Researcher: This site on a DUF1795 domain-containing protein from Lachnospiraceae mixes greasy side chains with polar groups across helices, strands and loops. A minibinder has to cover the former without stranding the latter away from water.

The target is: MAYEDEKIIKAMNAYKKGTYGSIQEGFFIKEELVTFEKEWLFDKKMQIMLPTSFTDMPMEQAKLKYPMEQRPQVIKTNEETDINFTFSLIDQPLTNEQVKHLRDTLKGVLKNARPDMRFTEEGMEEMEERRVGWFELTYSGLDSRLYNIMYFTPIEGKMMHGIFNCPAKTAVNWRPVVFEMMHTIEEGEKE

The 63-residue starting binder is: MEREELRREYERLLKIFVIIYLRMPGPGYYFSRWEWNPEERVREIREVFKGYLPKEFREEEER

In silico complex, binder last:
Amino acid sequence: MAYEDEKIIKAMNAYKKGTYGSIQEGFFIKEELVTFEKEWLFDKKMQIMLPTSFTDMPMEQAKLKYPMEQRPQVIKTNEETDINFTFSLIDQPLTNEQVKHLRDTLKGVLKNARPDMRFTEEGMEEMEERRVGWFELTYSGLDSRLYNIMYFTPIEGKMMHGIFNCPAKTAVNWRPVVFEMMHTIEEGEKE
Amino acid sequence: MEREELRREYERLLKIFVIIYLRMPGPGYYFSRWEWNPEERVREIREVFKGYLPKEFREEEER
């Protein structure tokens, strides 16, 4: 079978799911091509592949979406500001060995603090020298249900906290992309 | 000293959780019911977190 035939079959299968591609070539998400490029966060301590179409959330919207004054250090959003990636580097020690316990404790306390939230799946993304612990949940927003993936990994021995947020109806399309993005997290200095 | 080490870990976890909780996106639904009040959110965290304390620490945190 020719290379073009394999691509056609792959595209048909991805169309049924609504999301296909890769970080390197871009993802088609509901027929829109989303491309990625490396971004350096926290004064070059962390790098991650982020969608090129996302920008820093304007302060006005940031105050509404993240109402506390200690809102995340980095808030990347789409044009509609309804799909959001946030990143915080917290001055607290964290090692790979501690990631699972941290995730379990934070999920447990959050679950008790927010009985309105529905927790579904949790897991660990394991790369050669990095663990990313995560859990996902849904909850009711003002007009619709919302979806969160909360994830944690060490960056220079400190806790990095990431949040992905979107409308629940679009979660099926973005969820696989978010996990691929987690796999691109690296510390800023490599020899 | 086990008791002192355990208290330090509790204080560390509480600090982390407060930081995380204050950085979450607003709940929408709960935003209108909870009022946008950061001090109330921190009080909620402390009350919930007391339920995760070891028994010997729960007596000290009850005020």

Modeller: All structures and binding effects here come from prediction, not from the bench. Each trial alters the baseline, meaning the best binder so far. At first that is the starting design, which the prediction cannot place reliably on the target.

Researcher: What comes of Y21S/G26N/Y52K?

Modeller: The calculation disfavors it. Two helical tyrosines and a loop glycine give way to polar residues. Neither design has a dependable placement, so contacts cannot explain the difference.

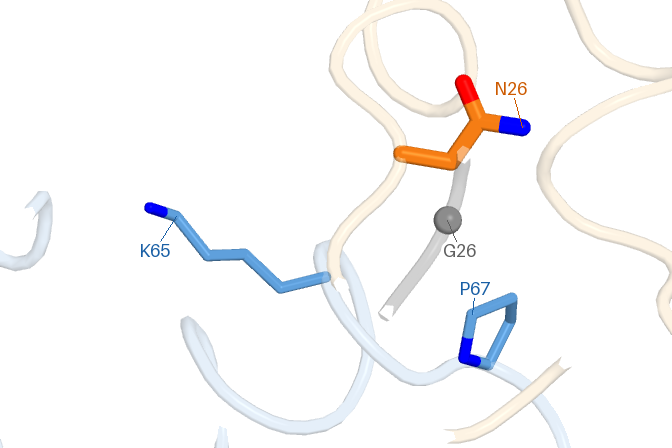
G26N near target K65 and P67, with the old side chain gray, the new one orange and target residues blue. In every panel, a dashed line is a polar contact in that particular model; the text counts only contacts that most of the models share.

Researcher: And R23S/F31Y/V48A, one substitution in each helix?

Modeller: That is strongly favored, and becomes the baseline. The binder now takes a defined position. Its S23 rests against target P72, while its A48 nestles among target V109, N112 and A113, with a backbone hydrogen bond to N112. Binder Y31 has no consistent contact. Smaller side chains at 23 and 48 may let the helices approach, though no single substitution can take the credit.

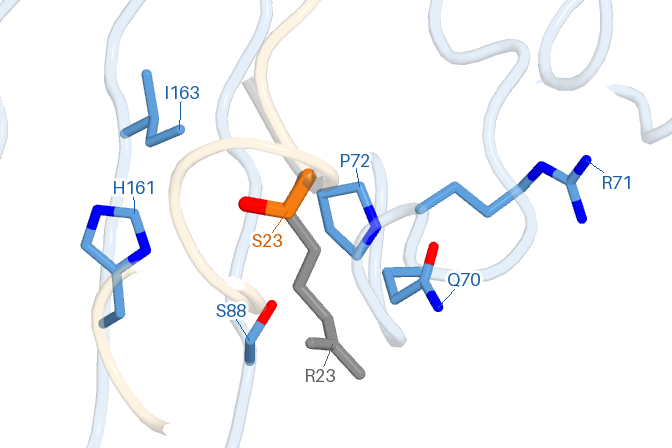
R23S with target Q70, R71, P72 and H161.

Researcher: How does I20L/L22Q/G28I fare?

Modeller: The calculation strongly disfavors it, and the placement becomes uncertain again. In the first helix, I20 had lain against target I90, L106, M159 and H161, and L22 against target M68 and Q70. In the second, G28 only grazed target L142. Reshaping one hydrophobic contact, making another polar or crowding the glycine's position could each be responsible.

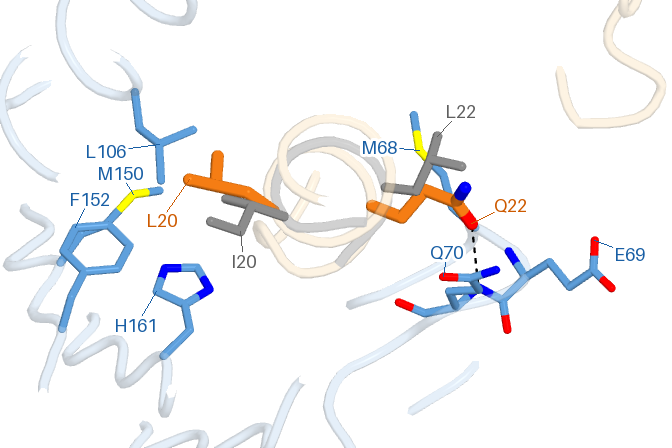
I20L and L22Q with target M68, Q70, L106 and H161.

Researcher: What about I20V/M24L?

Modeller: This pair is favored and carried forward. The smaller V20 keeps target L106 and H161 but gives up I90 and M159. Loop residue L24 meets target M150, as the methionine did, and binder K15 gains target Q92. Both replacements remain hydrophobic, and perhaps they fit more comfortably, but the contacts show no clear cause.

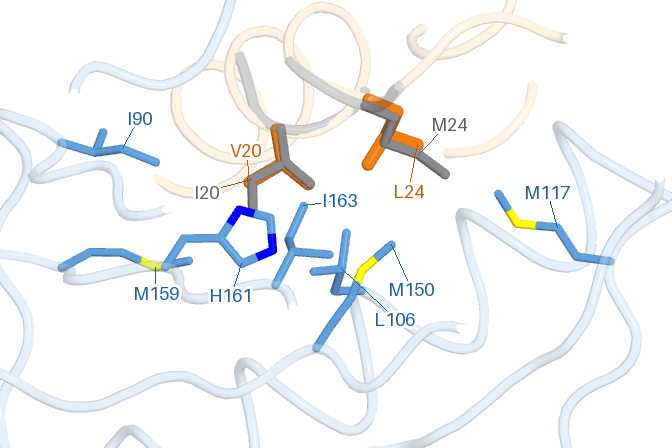
I20V and M24L with target I90, L106, M150 and H161.

Researcher: Where does I19K/G26A lead?

Modeller: To a new baseline, since the calculation favors it. In the first helix, K19 touches target I90 as the isoleucine did, which lysine's hydrocarbon stem allows. A26 retains the glycine's backbone hydrogen bond with target K65 and adds contact with target P67. Nearby, binder P27 reaches target R114, binder Y29 hydrogen-bonds to that arginine, and binder G28 bonds backbone to backbone with target S140. Alanine may steady the loop, although its effect cannot be separated from the lysine's.

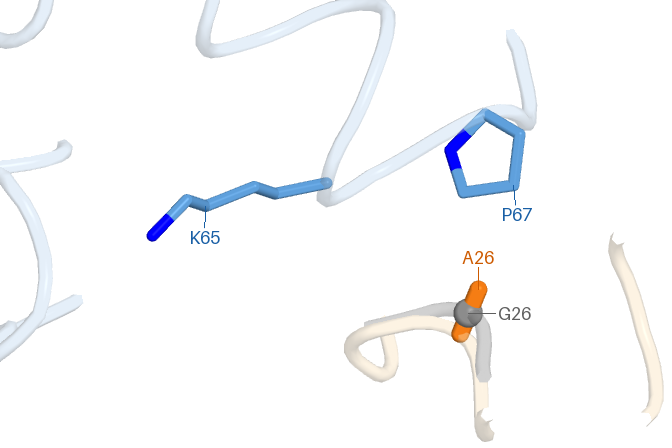
G26A with target K65 and P67.

Researcher: What happens with R12Y/A26P?

Modeller: It is disfavored. In the first helix, Y12 preserves the arginine's contact and hydrogen bond with target P93 and adds Q92. P26 still touches target P67 but loses the bond to K65, plausibly because proline has no backbone NH to donate. Binder Y29, Y30 and Y31 also lose interactions with target R114, P67 and L64, respectively.

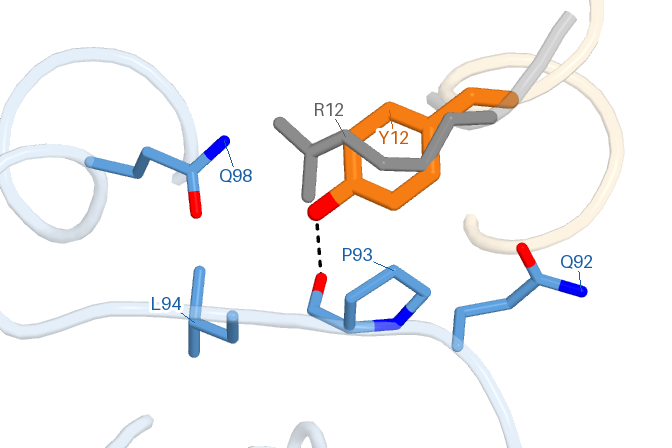
R12Y with target Q92, P93, L94 and Q98.

Researcher: And R12Y with L13F/L53M?

Modeller: The calculation disfavors that combination. Y12 again meets target Q92 and P93. L13 only brushed target H101 and L102, whereas F13 lies against both and T105. Loop position 53 stays clear of the target. Binder F17, however, leaves target L102 and T105 for L110, and binder V20 loses target L106. The added bulk may displace the first helix.

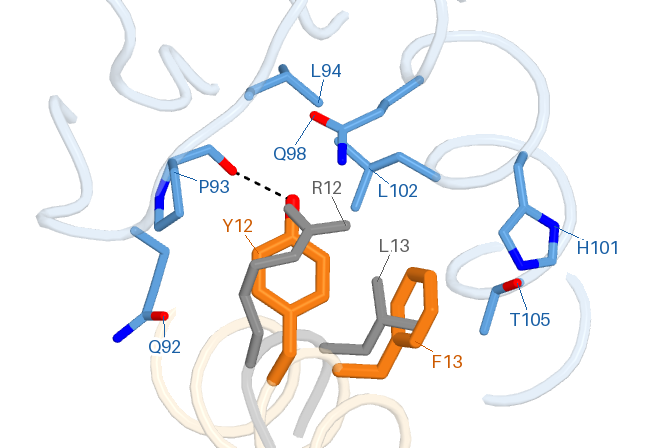
R12Y and L13F with target P93, H101, L102 and T105.

Researcher: What does R12Y/L22F do?

Modeller: It comes out strongly disfavored. Y12 now hydrogen-bonds to the backbone of target D91 instead of P93, and touches Q92. F22 keeps the leucine's partners, target M68 and Q70. Binder I16 and F17 both lose target L102, which suggests the helix sits differently with these rings at either end.

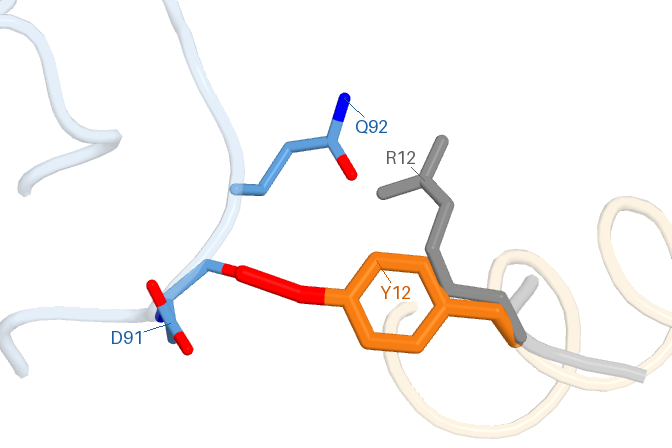
R12Y with target D91 and Q92, the old binder laid onto the new pose.

Researcher: Suppose the pair is L22F/Y29N?

Modeller: The calculation strongly disfavors this too. F22 still meets target M68 and Q70. In the second helix, Y29 had hydrogen-bonded to target R114 and leaned on D116, while N29 merely skims target L142. Asparagine is probably too short to do the tyrosine's job. Binder F17 also loses target L102 and T105.

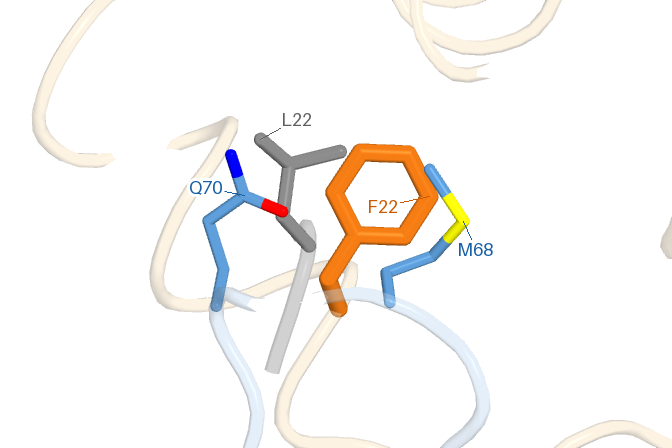
L22F with target M68 and Q70.

Researcher: How about L6K/L13F, both in the first helix?

Modeller: That trial is strongly disfavored. Position 6 has no lasting target contact with either residue. F13 lands on target T105, L106 and V109, the surface binder F17 covers in the baseline, and F17 trades target L102 for L110. The two rings may compete for space, and an effect of K6 on the binder's own fold cannot be excluded.

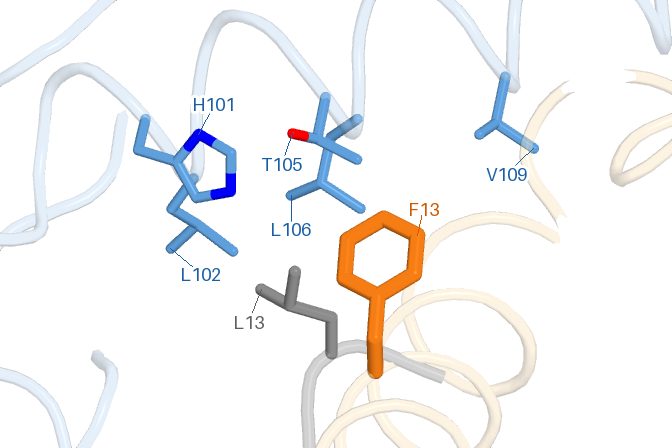
L13F with target H101, L102, T105, L106 and V109.

Researcher: What follows from V18I/L22F?

Modeller: The calculation comes down strongly against it. I18 reaches target Q70, which the valine did not, and F22 retains target M68 and Q70. Further back along the helix, binder R12 loses target P93, hydrogen bond included, and binder K15 loses target Q92. Extra bulk beside Q70 may lever the helix out of place.

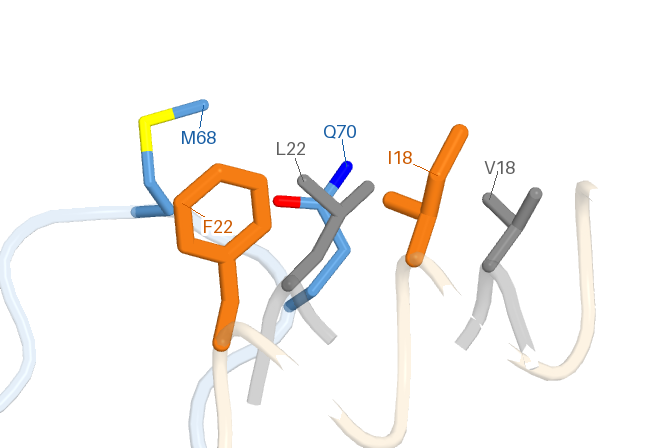
L22F and V18I with target M68 and Q70.

Researcher: And L13F/L22F together?

Modeller: They are disfavored, though less severely. F13 lies on target T105 and L106, and F22 on the usual M68 and Q70. Binder R12 switches its hydrogen bond from target P93 to Q92, while binder F17 reaches target L110 and A113. The contacts do not explain why this costs less than the earlier L22F combinations.

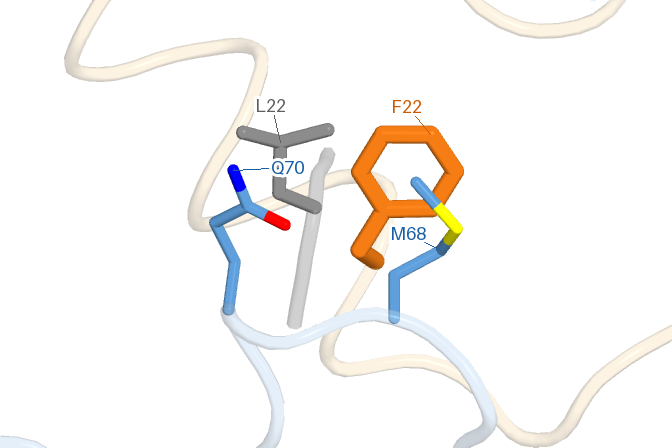
L22F with target M68 and Q70.

Researcher: What is the result of V20Q/L24I?

Modeller: It is strongly disfavored, and the binder no longer settles reliably anywhere. V20 had met target L106 and H161, and L24 target M150. Burying glutamine's amide in this largely hydrophobic patch is probably costly, and isoleucine's branch next to the backbone may suit the loop poorly.

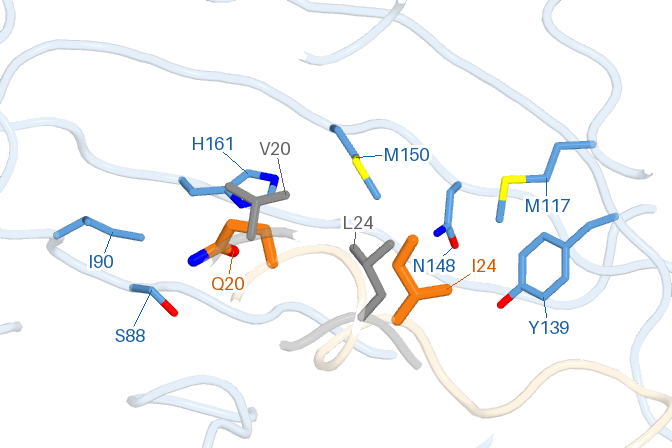
L24I and V20Q with target I90, M117, M150 and H161.

Researcher: What about Y21H/P27A?

Modeller: The calculation strongly disfavors them. Y21, late in the first helix, spanned target L110, A113 and R114, but the smaller H21 holds only L110. P27 lay against target R114 and Y139, whereas A27 has no regular partner. Binder Y29 loses its bond to R114, and binder Y30 and Y31 lose interactions with target P67 and L64. The two original rings may help hold this whole region in place.

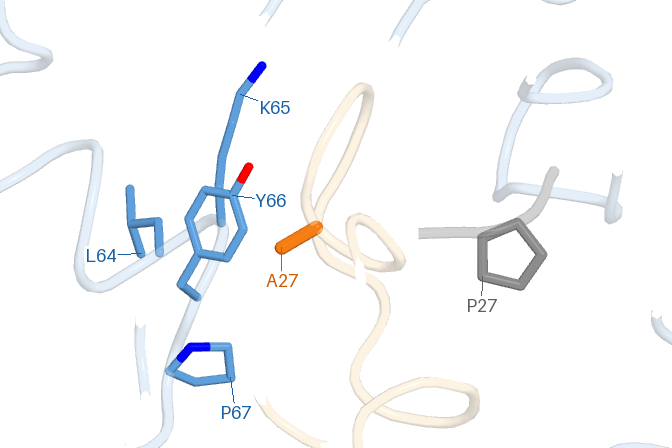
P27A with target L64, K65, Y66 and P67, the old binder laid onto the new pose.

Researcher: How does A26Q/A48Q compare?

Modeller: It is strongly disfavored. Q26 preserves the backbone bond to target K65 and the contact with P67. Q48 retains only target A113, losing V109, N112 and the hydrogen bond. That points toward crowding of the third helix, although the loop substitution may contribute.

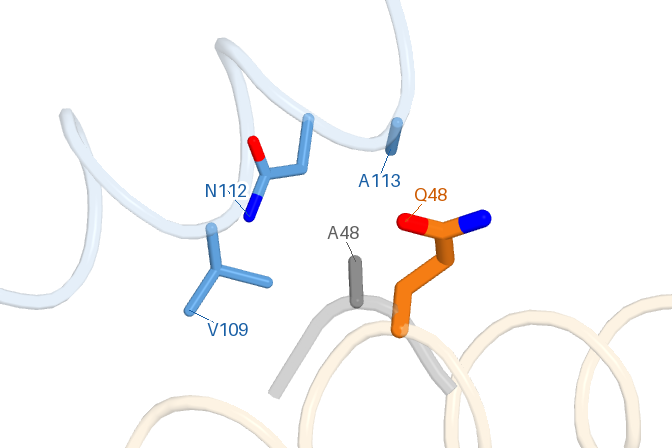
A48Q with target V109, N112 and A113.

Researcher: And R12Y/W36E?

Modeller: Here the calculation is strongly unfavorable. Y12 maintains the bond to target P93 and touches Q92. Loop residue W36 had rested against target P67, and E36 finds no steady partner. A small, charged carboxylate is a poor stand-in for an indole against proline, which may account for part of the loss.

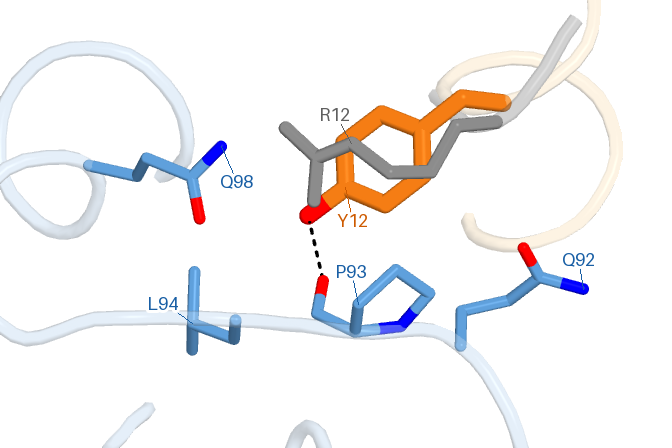
R12Y with target Q92, P93, L94 and Q98.

Researcher: What happens to the third helix with A48K/F49N?

Modeller: The calculation strongly disfavors the change. A48 had fitted against target V109, N112 and A113, and F49 against V109, but neither replacement keeps a stable contact. Binder R41 meets target N112 and A113 instead, and binder Y21 loses target L110. The binder apparently repositions once this nonpolar face turns polar.

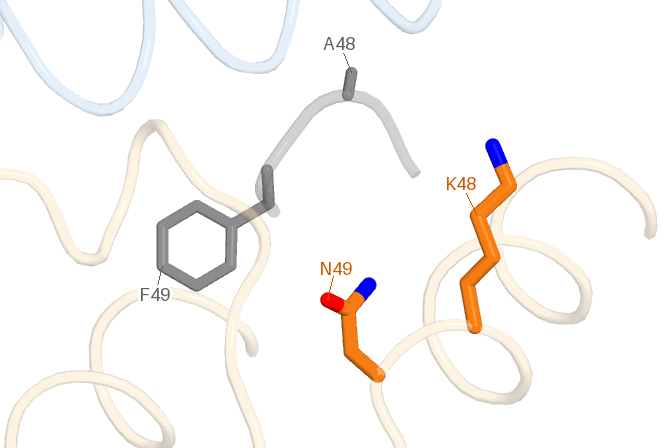
A48K and F49N, the old binder laid onto the new pose, with no target residue close enough to be drawn.

Researcher: What does L13V/E35G give?

Modeller: A strongly disfavored design. V13 touches target T105 in place of the leucine's faint contacts with H101 and L102. Loop position 35 holds no target contact before or after. Binder F17 again swaps target L102 and T105 for L110. That shift recurs with unrelated substitutions, so it may be a symptom of a poorer fit. Valine's lower helix propensity or glycine's flexibility could matter, but the contacts do not settle it.

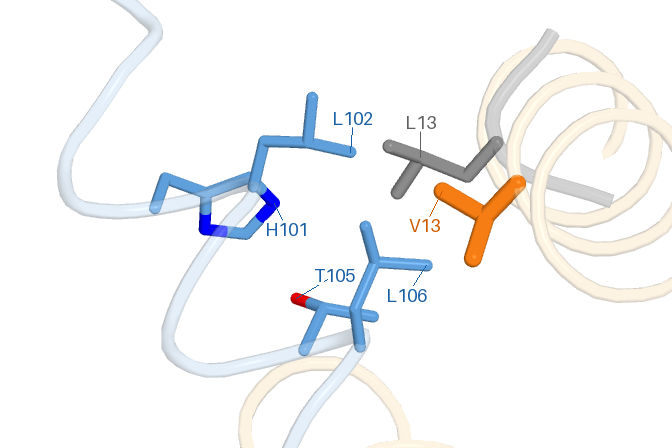
L13V with target H101, L102, T105 and L106.

Researcher: Which design is best overall?

Modeller: The one carrying I19K/I20V/R23S/M24L/G26A/F31Y/V48A. The calculation strongly favors it over the start, and its interface is predicted with confidence.

Its sequence is: MEREELRREYERLLKIFVKVYLSLPAPGYYYSRWEWNPEERVREIREAFKGYLPKEFREEEER

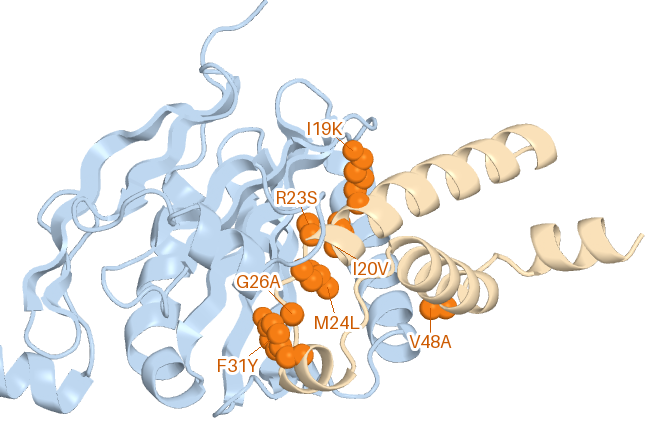
The whole final complex, with the target pale blue, the binder pale orange and side chains that differ from the start as orange spheres.

Researcher: So what does this target want from a binder?

Modeller: Substitutions came in groups, so individual preferences are inferences. The predictions favor a closely fitting hydrophobic first helix, with binder I16, F17 and V20 covering the patch around target I90, L102 and L106. Binder Y21 spans target L110, A113 and R114, while leucines at 22 and 24 meet target M68 and M150. At the edges, binder R12 bonds to the backbone of target P93, and a small serine at 23 sits beside target P72.

In the following loop and helix, they favor binder A26 and G28 making backbone bonds with target K65 and S140. Rings supply the rest: binder P27 and Y29 at target R114, binder Y30 and W36 at target P67, and binder Y31 at target L64. The third helix appears to need a small residue at 48, with binder I45, F49 and Y52 around target V109.

The combinations to avoid, by these predictions, put aromatic rings at binder positions 12, 13 or 22, proline at 26, long side chains at 48, or polar residues at 20, 22 or 49, or shrink the residues at 21, 27, 29 or 36. A larger side chain that adds a local contact is repeatedly accompanied by lost contacts elsewhere, so the predictions favor preserving the fit of the whole interface.